# Fitting a nanobody to a strand and loop of a DUF4258 protein

A tyrosine just past the end of a β-strand is the landmark of this site, touched by all three CDRs of the starting nanobody. It belongs to the target, a DUF4258 domain-containing protein from Selenomonas, and it leads into an acidic loop.

Target sequence: MEIEDIRKVYADHGMKIVGHAERRMRERHIELYEIRDAILHGEIIEARYDEEPRPRYLILKAAKGCAPLHVILGVDWRTVDVITAYRPNPQKWDSTFRYRRD

Starting nanobody (VHH): EVQLVESGGGVVQPGRSLRLSCAASGFTFSRALMHWVRQAPGKGLEWIGNIYGGGYTYYNPSLKSLVTISRDDSTNTLYLQMNSLRAEDTAIYYCARTPPIVTPRNRGYFDSWGKGTLVTVSS

Folding the sequences together gives this model.
Amino acid sequence: MEIEDIRKVYADHGMKIVGHAERRMRERHIELYEIRDAILHGEIIEARYDEEPRPRYLILKAAKGCAPLHVILGVDWRTVDVITAYRPNPQKWDSTFRYRRD
Amino acid sequence: EVQLVESGGGVVQPGRSLRLSCAASGFTFSRALMHWVRQAPGKGLEWIGNIYGGGYTYYNPSLKSLVTISRDDSTNTLYLQMNSLRAEDTAIYYCARTPPIVTPRNRGYFDSWGKGTLVTVSS
């Protein structure tokens, strides 16, 4: 799916935050509005089509003067699951947070 | 071993329809993002469209009204239906697979291709 398709599924069906993702967001001080912002304004930087039960997409949201955010979504034509969210580690990611350093 | 084998090409008269097949093996076809691409004589590659594991499709806007991509996951087969064929549709037609993991470094890359099937549209 392209980012515009994910946005349409989100508009039609909302999102579901899975249990461990909810815990991780609390631990990492990531608010719900940041997840919505990443879906509505972020970009897909990785896609994993071999995941069960549905493909996973890594969303980057970065803006000038804001901390970058990574959100992993499990998405099909009816479902947007928030699998996890985190602040990308600059030792694992380049300065744009789009490319893995390894 | 990932293998993609196209079939159904041949000589066909203008205005006729043709359905191409692509037999897939060596991977989980039902989850793969699959594409059709063609190359007319003396020209570069032209992307026709794709189909996701859930059956959702995207098409090259210039070809959208002329082609339909479908899949049968029970037989691991990808299809291209072409209607109202014209001389400019003469090409080698390939099926191709998007890598299972796509990153910015390999976006737009196909990691497996078939050998192609020739379609000649001639009166």

Nothing here was measured in a lab: both structures and outcomes are computer predictions. Numbering is sequential along each chain and follows no antibody scheme.

That tyrosine is target Tyr49. The binder's CDR3 runs along the preceding strand, CDR1 meets target Asp50 and Glu52, and CDR2 covers target Met1, Asp5 and Trp77. Each mutant is made from, and compared with, the best design so far, called the parent.

## The target's N-terminal patch

If Y56W in CDR2 and R107Y in CDR3 are made, the binder is predicted to bind worse. Binder Trp56 keeps the tyrosine's contact with target Trp77 and also reaches Met1 and Val9. However, binder Arg107 formed a salt bridge with target Glu2, which Tyr107 only grazes. Binder Tyr52 also loses its hold on target Met1, backbone hydrogen bond included, while picking up Pro55. The added nonpolar contact may not repay the lost polar bonds, though neither replacement is tested alone.

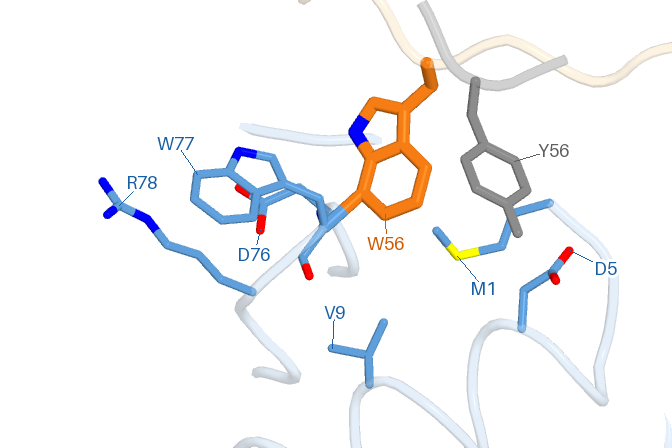
Y56W near target Met1, Val9 and Trp77, with the old side chain gray, the new one orange and target residues blue. Throughout, dashed lines are the polar contacts of just the one model drawn; some don't hold up in repeat predictions, and the text doesn't count them.

## CDR3 along the strand

After I101M, the predicted affinity is about the same. Binder Ile101 rests against target Arg48, and methionine touches both Arg48 and Glu46. Extending a nonpolar chain across these charged residues seems to add little, so the parent stays.

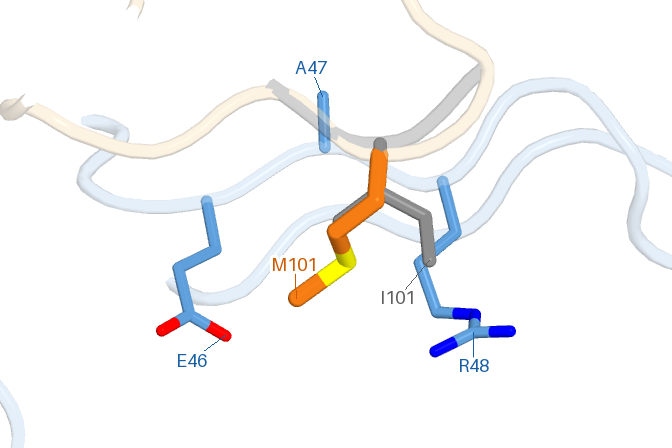
I101M beside target Glu46, Ala47 and Arg48.

The binder bearing I101A and P104T underperforms the parent in the prediction. In the parent, Ile101 covers target Arg48, and Pro104 lies against target Ile45 and Tyr99. The mutant cannot be placed reliably, so its contacts are unknown. Losing nonpolar surface at both positions, along with proline's rigidity, is a plausible cause.

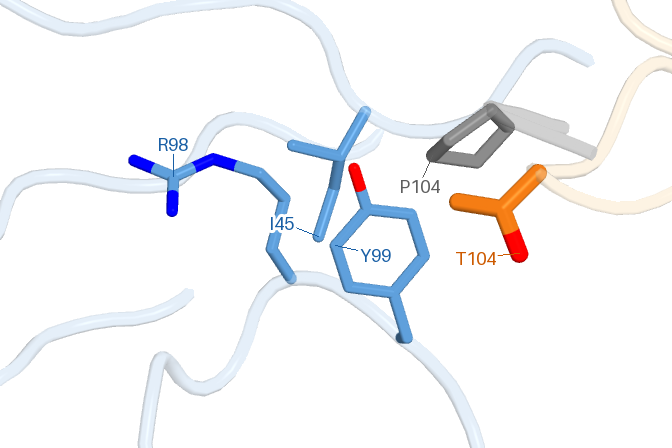
P104T beside target Ile45, Arg98 and Tyr99.

## The acidic loop

The sequence containing R31Y in CDR1 and G53R in CDR2 is predicted to bind more tightly. Binder Tyr31 stays against target Asp50 and Glu52, exchanging arginine's salt bridge to Glu52 for a hydrogen bond. Binder Gly53 had no lasting contact, whereas Arg53 hydrogen-bonds to the backbone of target Tyr49, Glu51 and Pro53 and lies along Arg54 and Pro55.

Arginine suits a loop with exposed carbonyls because it donates hydrogen bonds in several directions. That is a tempting explanation, but the gain belongs to the pair. Both replacements carry forward.

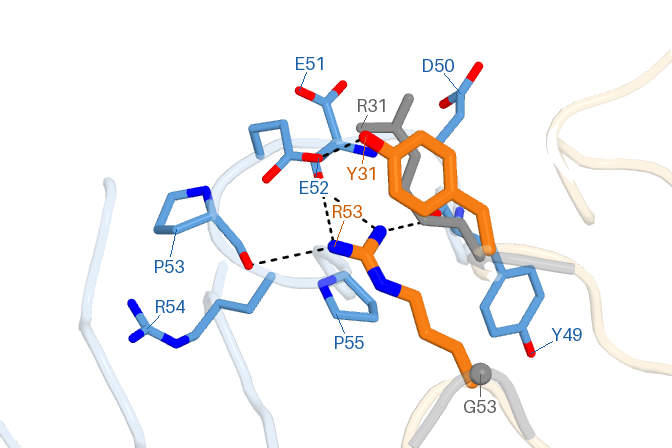
R31Y and G53R at the target loop from Tyr49 to Pro55.

## Charged side chains on the strand and helix

If I101Y is made, the binder is expected to bind better. Like isoleucine, binder Tyr101 contacts target Arg48, but it also lies against Glu46 and hydrogen-bonds to target Glu46 and Arg100. Methionine reached Glu46 without benefit, which suggests that the polar tip on a flat ring is what counts. Tyr101 joins the parent.

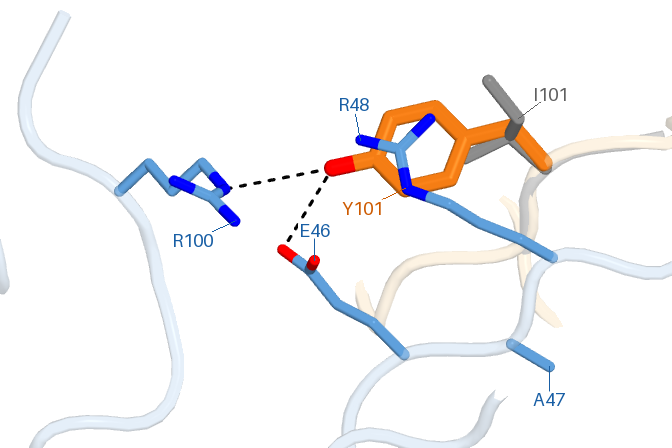
I101Y among target Glu46, Arg48 and Arg100.

After Y58H in CDR2, the computed affinity is essentially unchanged. Binder Tyr58 touches and hydrogen-bonds to Asp5 in the target's helix. Histidine preserves that bond while leaning on target Glu2. Either polar ring appears adequate, and the parent keeps tyrosine.

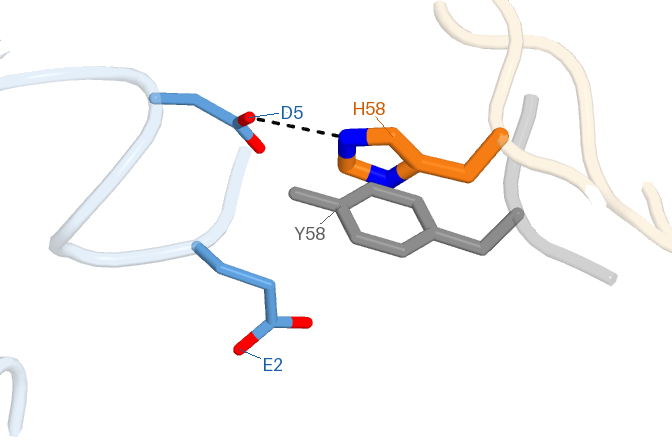
Y58H beside target Glu2 and Asp5.

## Around target Trp77 and Tyr49

The binder bearing G55V in CDR2 is predicted to fall far below the parent. Binder Gly55 makes no persistent contact, while valine touches target Trp77. Nearby, binder Tyr52 gains target Pro55, and binder Tyr56 gains target Met1 and a hydrogen bond to the Trp77 backbone. These contacts don't explain the loss. Perhaps the loop needs a backbone shape that glycine adopts easily and β-branched valine resists.

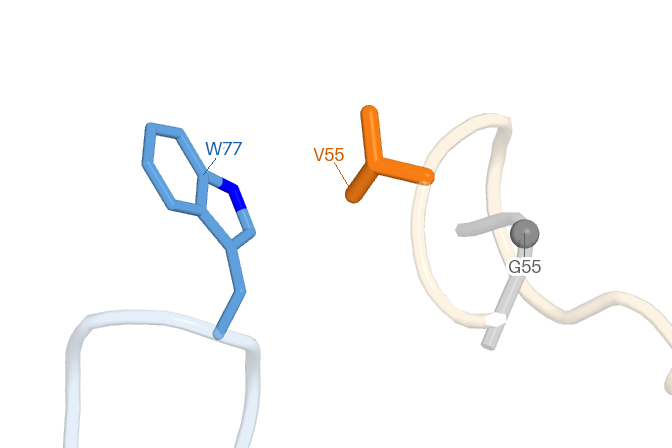
G55V next to target Trp77.

The sequence containing L33D in CDR1 and P100L in CDR3 is modelled as binding far more loosely. Binder Leu33 sat against target Tyr49, and aspartate gives up that contact. Binder Leu100 retains proline's main-chain hydrogen bond with Tyr49 but no longer touches target Asp50. Further along, binder Tyr101 loses its bond to target Arg100, and binder Thr103 leaves target Glu46. A charge beside the aromatic ring, a less rigid CDR3, or both could be responsible.

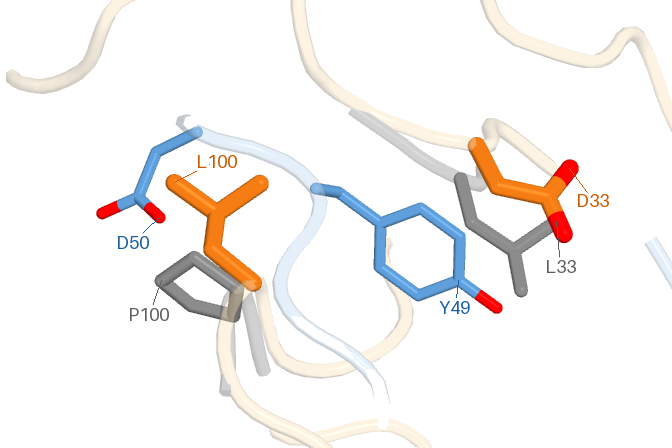
L33D and P100L near target Tyr49 and Asp50.

If L33K and P100I are made, predicted binding is worse. Binder Ile100 keeps both the main-chain bond to target Tyr49 and the contact with Asp50. Binder Lys33 abandons Tyr49 for a salt bridge with target Glu2. Both charges tried at position 33 thus lose the ring contact, suggesting that a nonpolar residue fits better, although Pro100 is replaced each time too.

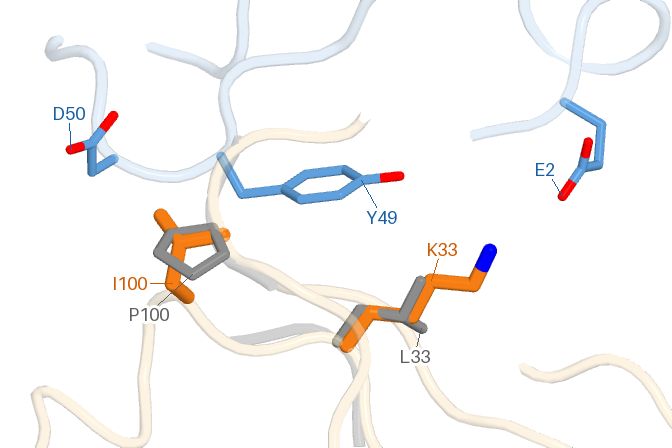
L33K and P100I with target Glu2, Tyr49 and Asp50.

## Target Arg48, the acidic loop and Trp77

After Y31K and Y101R, the predicted affinity is lower. Binder Lys31 still touches target Asp50 and Glu52, with a salt bridge to Glu52 replacing the hydrogen bond. Binder Arg101 forms a salt bridge with target Asp50, but it loses tyrosine's bonds to target Glu46 and Arg100 and puts its positive charge against Arg48. Because this surface mixes acids and bases, a new salt bridge may bring repulsion with it.

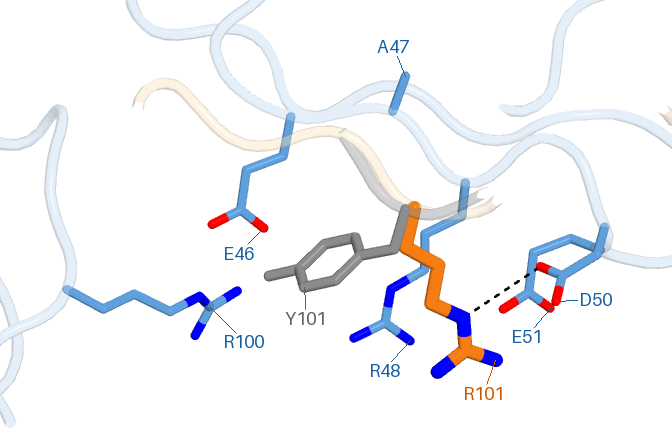
Y101R among target Glu46, Arg48, Asp50 and Arg100.

The binder bearing Y101Q is computed to underperform the parent. Glutamine retains only the contact with target Arg48, losing Glu46 and Arg100. Being polar is apparently not enough here, and tyrosine's reach and stiffness probably help place the bonding group.

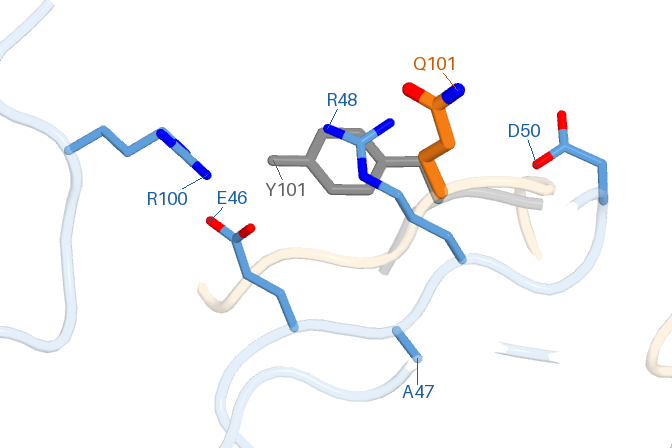
Y101Q with target Glu46, Arg48 and Arg100.

The sequence containing G55F is predicted to bind more loosely. Like valine, phenylalanine adds a contact with target Trp77 that glycine lacks, so again the contacts offer no explanation. The larger residue does less harm than valine, which fits a backbone preference better than simple crowding.

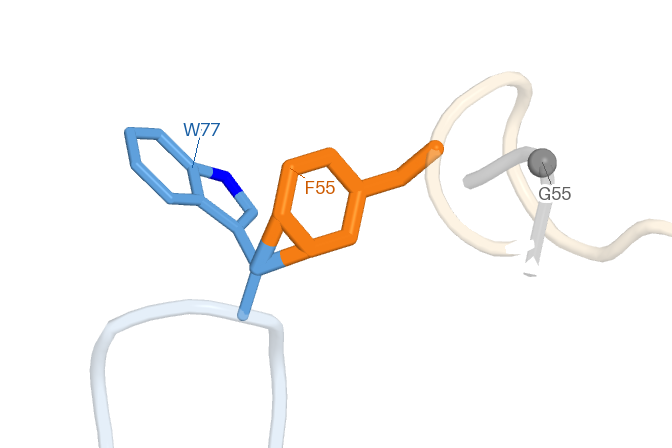
G55F next to target Trp77.

If Y31R and Y101I are made, restoring two starting residues, the binder is expected to bind worse. Binder Arg31 recovers its salt bridge with target Glu52, while Ile101 touches only target Arg48 and forfeits the bonds to Glu46 and Arg100. Undoing the earlier gain at position 101 could account for the drop, so the value of Tyr31 itself remains open.

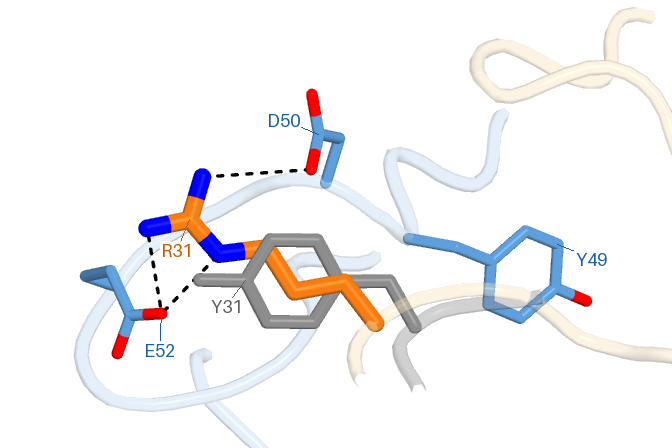
Y31R beside target Tyr49, Asp50 and Glu52.

## The strand from target Ile44 toward Tyr49

After L33P and P104I, the predicted affinity is higher. Binder Pro33 maintains leucine's nonpolar contact with target Tyr49. Binder Ile104 keeps the contacts with target Ile45 and Tyr99, adds Arg98, and forms a main-chain hydrogen bond with Ile45. Proline has no backbone NH, so replacing it may let CDR3 pair further along the strand.

CDR2 adjusts as well: binder Tyr52 now touches target Glu2, and binder Tyr56 trades target Trp77 for Met1. The two replacements cannot be credited separately, and both enter the parent.

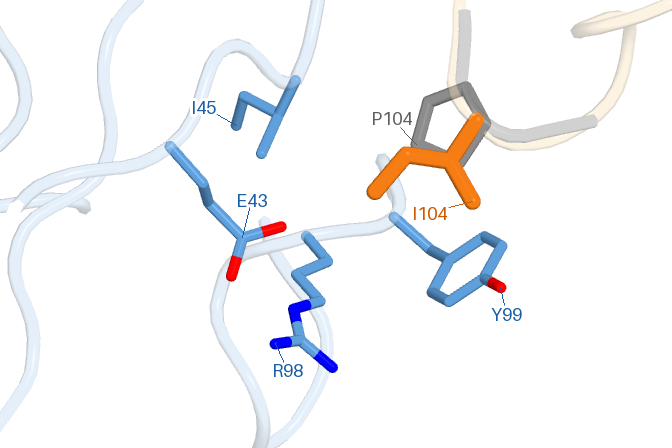
P104I among target Glu43, Ile45, Arg98 and Tyr99.

The binder bearing T103R and R107V is predicted to underperform the parent by a wide margin. Binder Arg103 keeps threonine's contact with target Glu46 but presses against the like-charged target Arg100. Binder Arg107, which in this parent hydrogen-bonds to the backbone of target Ile44, becomes a valine with no stable partner.

The bonds from binder Tyr101 to target Arg100 and from binder Tyr58 to target Asp5 also disappear, and binder Tyr56 shifts from Asp5 to target Trp77. Repulsion and a lost anchor could together unsettle the interface.

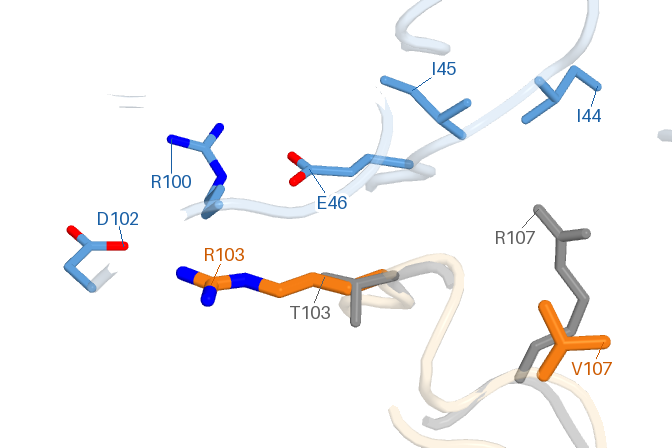
T103R and R107V near target Ile44, Glu46 and Arg100.

The sequence containing Y31P and V102I is computed to bind far more loosely. Binder Pro31 still touches target Asp50 but loses Glu52 altogether. Binder Ile102 reproduces valine's main-chain bond with target Ala47 and its contact with Tyr49, while binder Tyr56 regains target Trp77. The visible loss is in CDR1, which proline might also distort, but a cost from extra bulk at position 102 cannot be excluded.

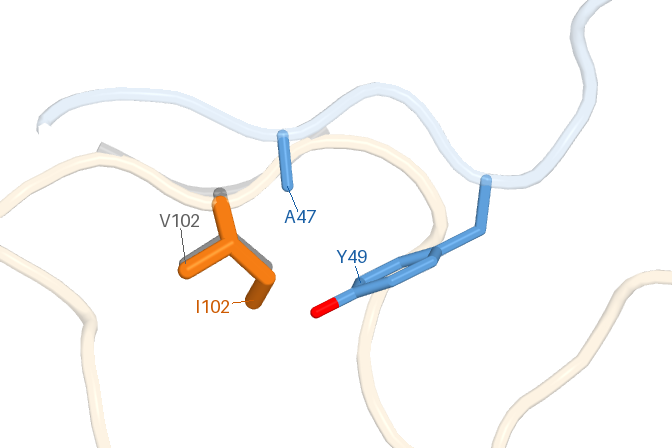
V102I beside target Ala47 and Tyr49.

If Y101I and R105E are made, the binder is predicted to bind worse. Binder Arg105 only brushes target Tyr99 and Arg100, and glutamate settles against Tyr99. Binder Ile101 again keeps target Arg48 but loses the bonds to Glu46 and Arg100. Given the earlier comparison of isoleucine and tyrosine alone, that is the likelier cause.

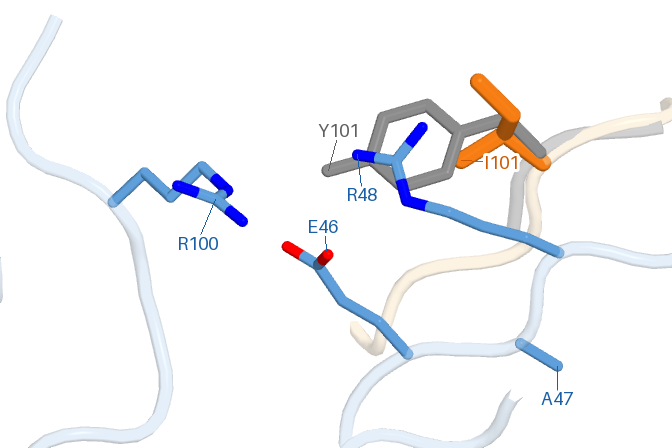
Y101I beside target Glu46, Arg48 and Arg100.

## The whole interface

The best design carries R31Y, L33P, G53R, I101Y and P104I. It is predicted to bind far better than the starting nanobody, and its interface is modelled with confidence.

Final sequence: EVQLVESGGGVVQPGRSLRLSCAASGFTFSYAPMHWVRQAPGKGLEWIGNIYRGGYTYYNPSLKSLVTISRDDSTNTLYLQMNSLRAEDTAIYYCARTPPYVTIRNRGYFDSWGKGTLVTVSS

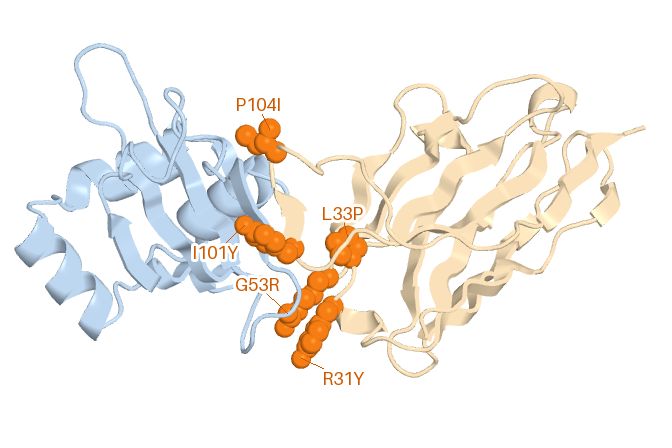
The final complex, with the target pale blue, the binder pale orange and the side chains that differ from the start as orange spheres.

The predictions favor a CDR3 that pairs with the target's backbone, with binder Pro100, Val102 and Ile104 bonding to target Tyr49, Ala47 and Ile45, respectively. At position 104, that suggests a nonpolar residue with a free backbone NH. The clearest side-chain gain is tyrosine at binder position 101, lying against target Arg48 and bonding to Glu46 and Arg100. Binder Arg107 adds a bond to the target backbone at Ile44.

In the other binder loops, the favored design has an arginine at 53 to engage the acidic loop's backbone, a tyrosine at 31 to reach target Glu52, and a nonpolar residue at 33 against target Tyr49, though all three rest on paired replacements. Binder position 58 accepts either tyrosine or histidine as a partner for target Asp5.

The predictions argue against replacing binder Gly55 or Tyr101 and, less directly, against a charge at 33, proline at 31, removing Arg107, or placing positive side chains beside target Arg48 and Arg100.